# Side-chain edits in a nanobody directed at a Paenibacillus cytochrome c

A protein surface that mixes charged, polar and nonpolar groups poses a difficult chemical problem. A binder must cover the nonpolar groups closely while finding partners for the polar groups it withdraws from water. The site considered here, on a cytochrome c from Paenibacillus, was of this kind, with arginines and hydroxyl groups lying among hydrocarbon side chains. The binder was a nanobody (VHH).

Target sequence: MTGIVLIIAAVLTGCGSSTPLDGPEDVMRIYRTSCLSCHGTELQGRVGEQTNLQQVGNRLSEEDIRTRIEQGGDIMPDFKSKLKPEEIEALAAWLADKH

Starting nanobody: QVQLQESGGGLVQPGGSLRLSCAASGRTDNILAVSWFRQAPGKEREFVATANVPIGRKFYADSVQGRFTVSRDNAKNTVYLQMNSLKPEDTAVYYCAIIREGPGGIPREYWGQGTQVTVSS

Predicted starting complex, target first:
């Protein structure tokens, strides 16, 4: 009886108003196809804490992020041969604003 | 819109093998990721394996690297987890997950109900 009311609140907030995937569409397409499987639909990380990007701009500079995407590291593959330099730069710029 | 049903779990002796299946129905186009997670009693759900569909790369938890293989049969809309050299520590409920790009390019994650794997002598 009273437990039904709590479900309604969750449903009412279900549309993607403040989505973490808030960058330019060309960048978001790259993120979805190349990054999302490990970093998640909300940047939360799926392959352990090191894949969480929600506040990556607090710990890495834009240049550090760009280098990490180009060269990879640990469990992350390199993307130097898979993405154009300007695509990597745009990804890094978008991620650097995540605080 | 997407329904996932795992099967293939069961009781197996240490060192044995199992192949889990995850049948997908409904809207099965535009898959971005196929993944396996597991949850042992009293523990948090943990990552096992994922395959990035667009770029074709696979990633595994350290604890299963070299023993487990994730794969997908597009024609059957089925995701597999081949589990070899099973250990008692692999005992868990195994969950299949997929991420699909929906309308407007919004990614959504779907989960199966789970299948029990028990490894004991």

Residues were numbered sequentially along each chain, without an antibody numbering scheme. The site comprised a helical stretch of the target (R32, T33, S34, L36, S37 and C38) and nearby loop residues (L21, T41, R46, V47, I75, P77 and F79). All structures and effects on binding came from computer modelling, and none was measured.

Every edit was in the nanobody. Each mutant was made from, and compared with, the current lead, meaning the best design up to that point.

## A33I

The A33I edit in CDR1 was predicted to impair binding. Alanine had rested against the target's S37, and isoleucine reached L36 as well. However, the nanobody shifted, and its CDR2 lost the hydrogen bond from N52 to S37, the contact of P54 with T33 and that of R57 with P77. The branched side chain probably needed more room than the helix allowed, and the edit was dropped.

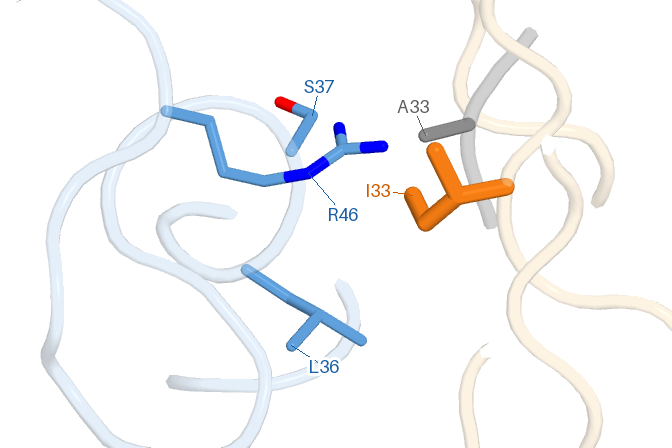
A33I near target L36, S37 and R46, with the old side chain in gray, the new one in orange and target residues in blue. Here and below, any dashes link polar atoms that lie close in one sampled model; the text follows the consensus of the predictions, so the two can differ.

## P54K

Predicted binding was reduced by P54K in CDR2. Lysine touched the target's T33 as proline had, and the nanobody's T50 gained a contact with S37, so the contacts did not explain the decline. One possibility is that the proline ring held the loop in a useful shape. Proline was kept.

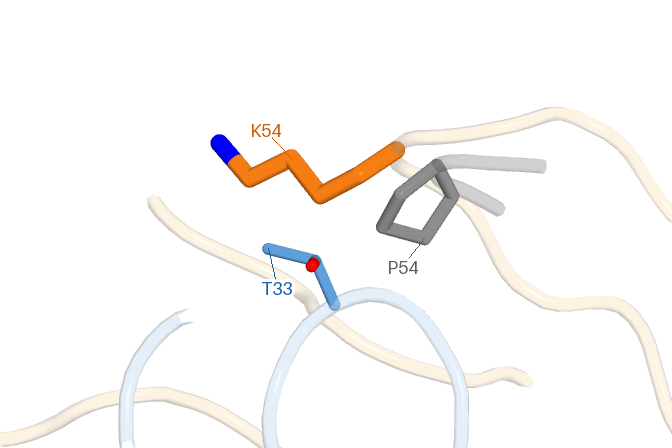
P54K beside target T33.

## E109M

With E109M in CDR3, predicted binding was greatly reduced. Glutamate had formed a salt bridge with the target's R46, whereas the mutant could not be placed reliably on the target. Methionine offers similar length but no charge, which suggested that pairing with this arginine helped to anchor the complex. The edit was discarded.

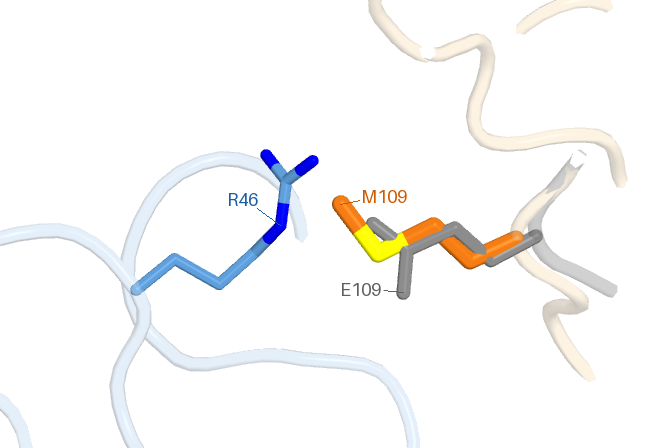
E109M near target R46, with the mutant laid onto the earlier design's pose.

## L32M + P54V

Together, L32M in CDR1 and P54V in CDR2 were predicted to impair binding severely. The nanobody's L32 had lain against the target's R32, and P54 against T33, but no dependable arrangement emerged for the mutant. Methionine is more flexible than leucine, and valine lacks proline's backbone restraint. Either might have loosened the hold on the helix, and neither was retained.

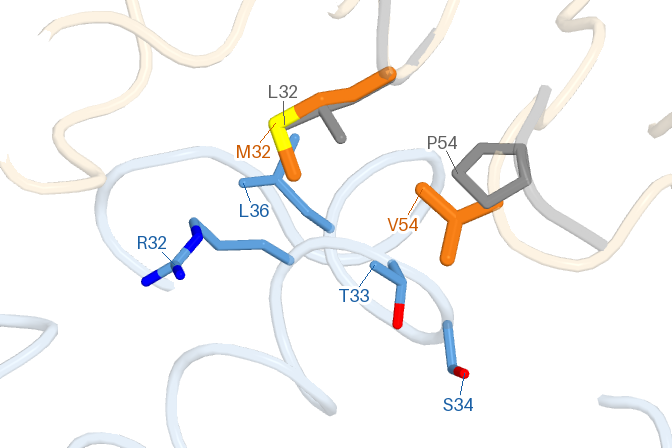
L32M + P54V near target R32, T33, S34 and L36, with the mutant laid onto the earlier design's pose.

## N52L

The CDR2 edit N52L sharply reduced predicted binding. Asparagine had fitted against the target's S37 and made hydrogen bonds to it and to the backbone of T33. With leucine, the position of the nanobody became uncertain. The two residues are similar in size, so the likely cause was the loss of the amide and its bonds to the helix. Asparagine stayed.

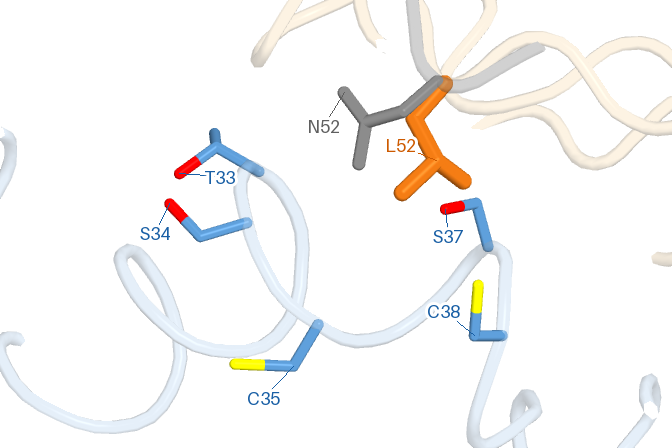
N52L near target T33, S34, C35, S37 and C38, with the mutant laid onto the earlier design's pose.

## A33V + P54A

Predicted binding fell when A33V was combined with P54A. Valine added the target's L36 to the existing S37 contact, while alanine at 54 no longer held steadily to T33. Framework residue F47 gained a contact with the target's R46, but F59 left P77 and the nanobody's N52 lost its hydrogen bond to S37. That bond had also disappeared with A33I, hinting at crowding by branched residues at 33, although this pair could not establish it. Both edits were set aside.

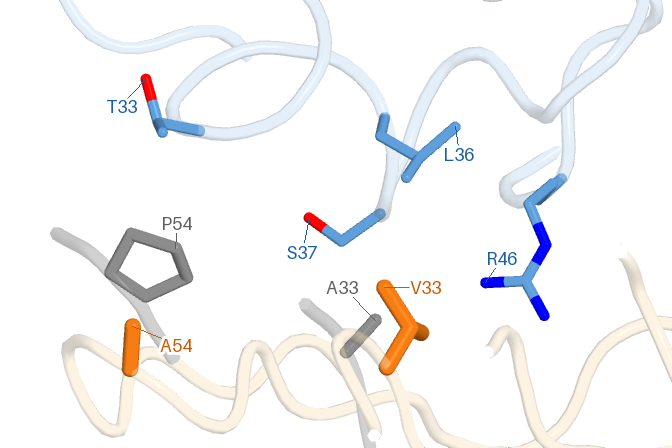
A33V + P54A near target T33, L36, S37 and R46.

## P54A

On its own, P54A was also predicted to impair binding. Alanine preserved the contact with the target's T33, so it could account for some of the preceding decline without any obvious lost interaction. Both a long and a short replacement had now fared less well than proline, consistent with a role for its ring in shaping CDR2. The starting design remained the current lead.

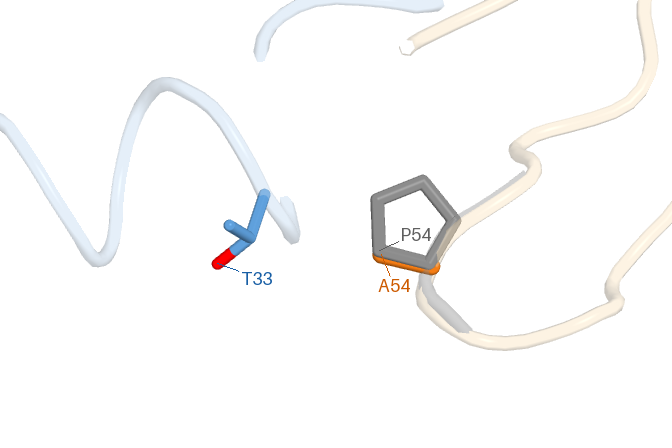
P54A beside target T33.

## R57L

Predicted binding was improved by R57L in CDR2. Arginine had touched the target's P77 and K82, bringing its positive charge close to that of the lysine. Leucine kept both contacts without the charge, and the nanobody's I55 gained a contact with the target's S34. Relief of repulsion, together with a side chain suited to the nonpolar proline ring, plausibly explained the gain. This mutant became the current lead.

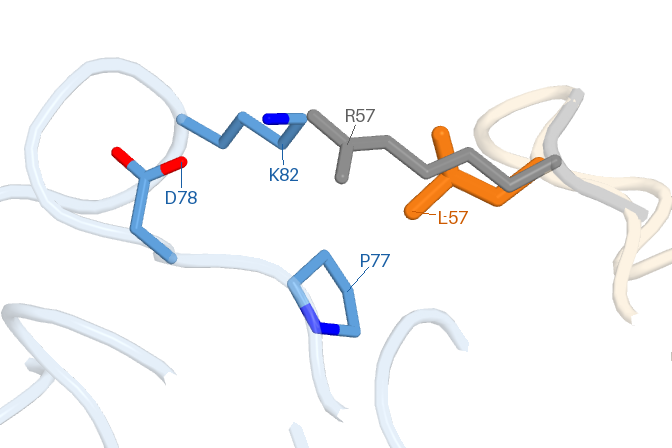
R57L near target P77, D78 and K82.

## F59I

The nearby CDR2 edit F59I was predicted to improve binding further. Phenylalanine had lain against the target's C38 and P77, whereas isoleucine met C38 and I75. Both residues are hydrophobic, so the advantage probably came from shape, with the smaller, branched side chain fitting better beside I75. The edit was carried forward with R57L.

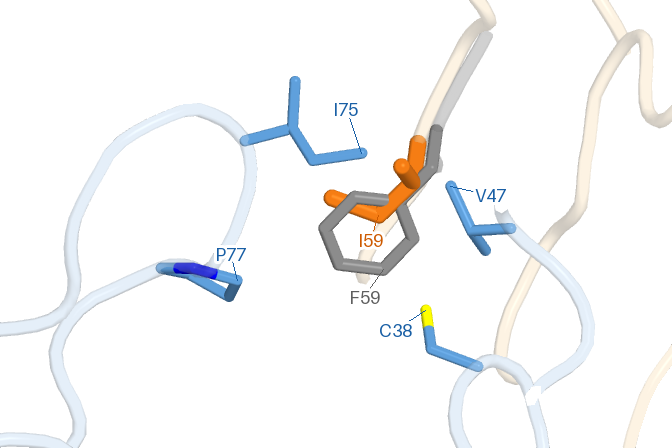
F59I among target C38, V47, I75 and P77.

## S35H + G105R

Combining S35H in CDR1 with G105R in CDR3 greatly reduced predicted binding. Like serine, histidine hydrogen-bonded to the target's R46, and it also pressed against that residue and bonded to the backbone of S37. Glycine had only grazed the target's R32. The new arginine formed a salt bridge with the target's E25 but lay against the like-charged R32.

Meanwhile, the nanobody's I59 lost its contact with C38, and E101 no longer lay closely against R32. Crowding or repulsion may have outweighed the new bonds, but the effects of the edits could not be separated. Neither was kept.

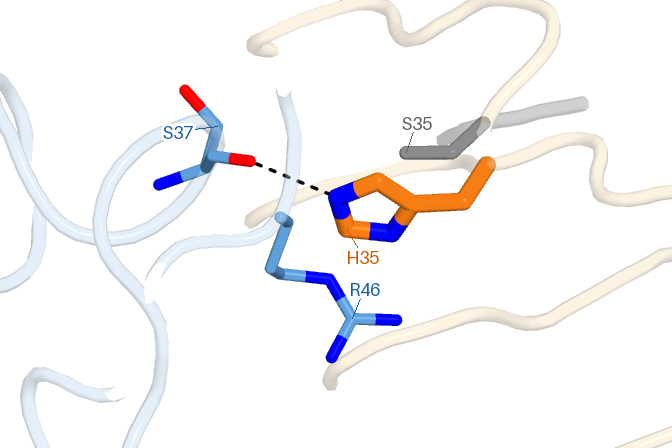
The S35H edit near target S37 and R46.

## I59L + E101G

A large drop in predicted binding followed I59L + E101G. Leucine at 59 retained the target's C38 but lost I75. In CDR3, E101 had lain along the target's R32 and formed a salt bridge with it, and glycine made no lasting contact. Losing an ion pair could be costly, but the altered branching at 59 might also have contributed. The current lead was unchanged.

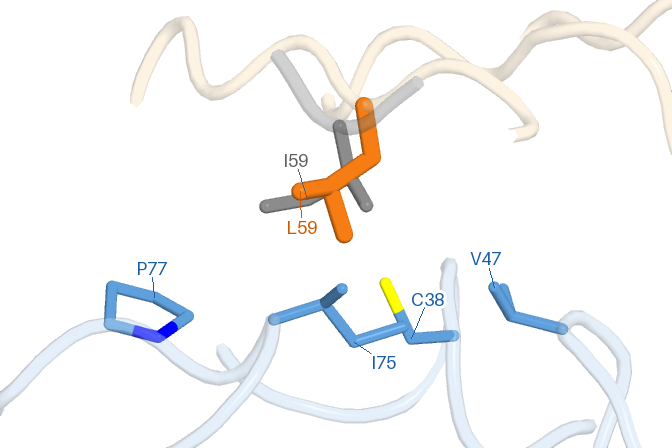
The I59L edit among target C38, V47, I75 and P77.

## S35E + P107T

The pair S35E + P107T was predicted to impair binding markedly. Glutamate replaced serine's hydrogen bond to the target's R46 with close contact and a salt bridge. In CDR3, P107 had sat against the target's L21, L36 and T41, whereas threonine touched R32 and L36. The new ion pair was evidently insufficient. Glutamate may have been too large or too near the nanobody's acidic E109, or threonine may have covered proline's largely nonpolar patch poorly. Both edits were discarded.

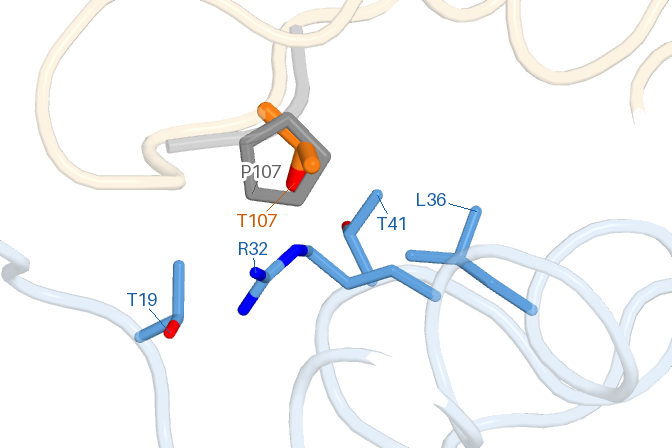
The P107T edit near target T19, R32, L36 and T41, with the old binder laid onto the new pose.

## S35G

Predicted binding was greatly reduced by S35G alone. The hydrogen bond to the target's R46 disappeared, and glycine formed no stable contact in its place. This single edit pointed to the serine hydroxyl as an important partner for the arginine, although added backbone flexibility could also have mattered. Serine was retained.

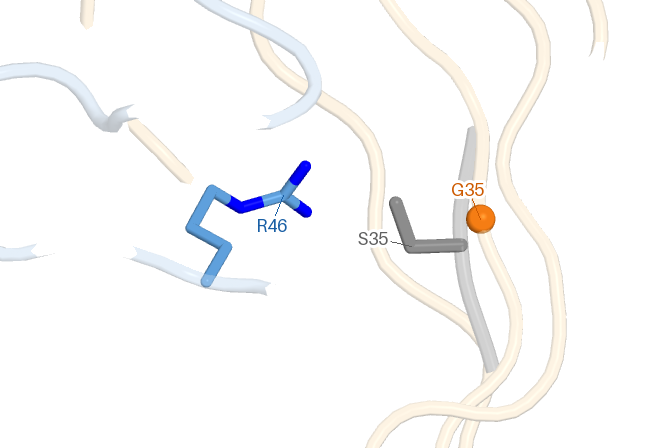
S35G beside target R46.

## I55L + L57F

The CDR2 pair I55L + L57F was predicted to improve binding. Leucine at 55 touched the target's S34, as isoleucine had. In the current lead, L57 lay against the target's P77 and F79, and phenylalanine kept these partners. An aromatic ring can cover proline and phenylalanine broadly, so a closer fit was plausible, but the unchanged partners could not show which edit helped. The mutant became the current lead, with both edits included.

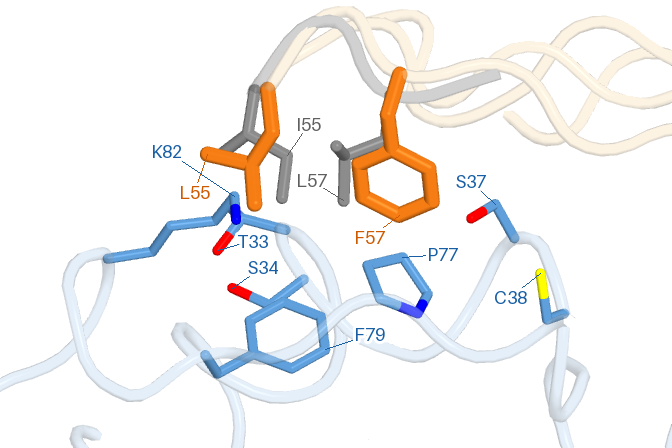
I55L + L57F near target T33, S34, S37, C38, P77, F79 and K82.

## S35R + I99L

With S35R + I99L, predicted binding fell steeply. Arginine at 35 hydrogen-bonded to the backbone of the target's R46 but set a positive charge against its side chain. In CDR3, I99 had spanned the target's L36, T41 and R46, whereas leucine touched L36 and S37.

The nanobody's L55 gained a contact with F79, but its L32 lost the target's R32 and L36, and A33 lost S37. Repulsion at 35 or a poorer fit at 99 could have pulled CDR1 from the helix. Neither edit was adopted.

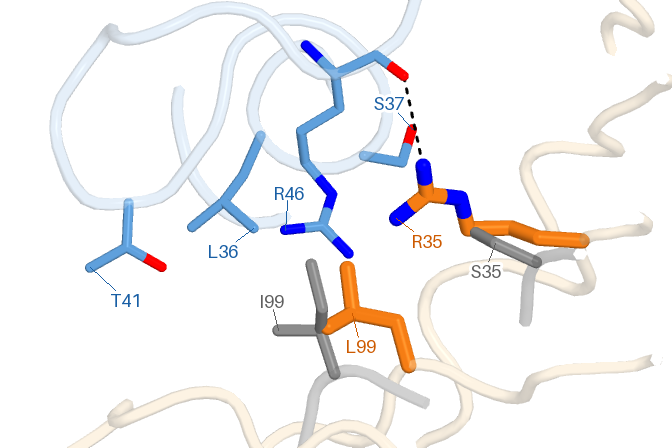
S35R + I99L near target L36, S37, T41 and R46.

## I59P

The I59P edit was predicted to impair binding. In the current lead, isoleucine reached the target's C38, I75 and P77, while proline kept only I75. Its short ring probably could not span the patch, and it may also have strained the backbone. Isoleucine was kept.

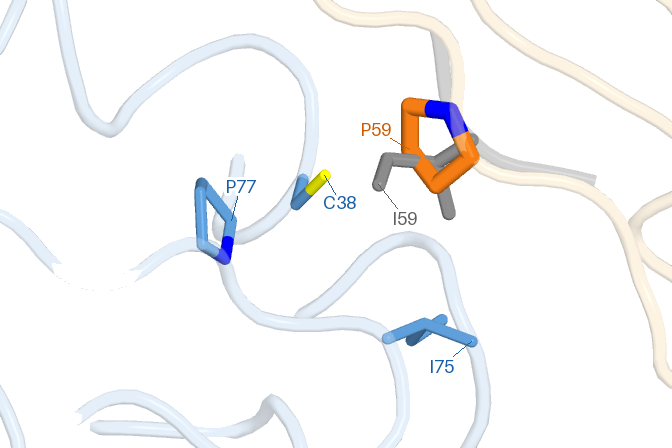
I59P near target C38, I75 and P77.

## The resulting design

The best design overall was the I55L + L57F mutant, which differed from the start by I55L + R57F + F59I, all in CDR2. Its predicted binding was far better than that of the starting nanobody, and its interface was modelled with confidence.

Final nanobody: QVQLQESGGGLVQPGGSLRLSCAASGRTDNILAVSWFRQAPGKEREFVATANVPLGFKIYADSVQGRFTVSRDNAKNTVYLQMNSLKPEDTAVYYCAIIREGPGGIPREYWGQGTQVTVSS

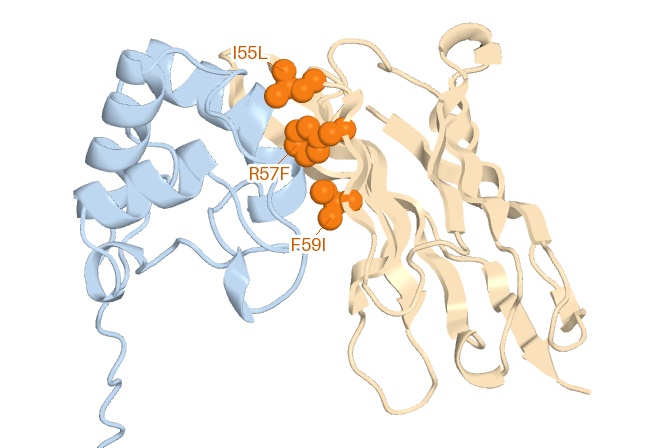
The whole final complex, with the target in pale blue, the nanobody in pale orange and the side chains that differ from the start as orange spheres.

## What the target wanted from a binder

The predictions favored polar partners for the target's arginines and helix. Target R46 was met by the nanobody's acidic E109 and the hydroxyls of S35 and T50, with framework F37 and F47 alongside. The amide of N52 bonded to the target's T33 and S37. Single edits supported keeping S35, N52 and E109. The salt bridge from E101 to target R32, and the nonpolar contacts of L32, I99 and P107, also appeared worth preserving, though these residues were changed only in paired edits.

The predicted gains came where CDR2 met the target's S34, C38, I75, P77 and F79. Here the favored side chains were hydrophobic: leucine or phenylalanine at 57, isoleucine at 59, and leucine at 55 as part of a pair. Small alanine at 33 and rigid proline at 54 were preferred to the alternatives tried.

The predictions argued against a positive charge near the target's K82 and, less directly, near its R32 or R46. They also disfavored added bulk at nanobody position 33, proline at 59, and any extra contact obtained at the expense of the established hydrogen bonds and salt bridges.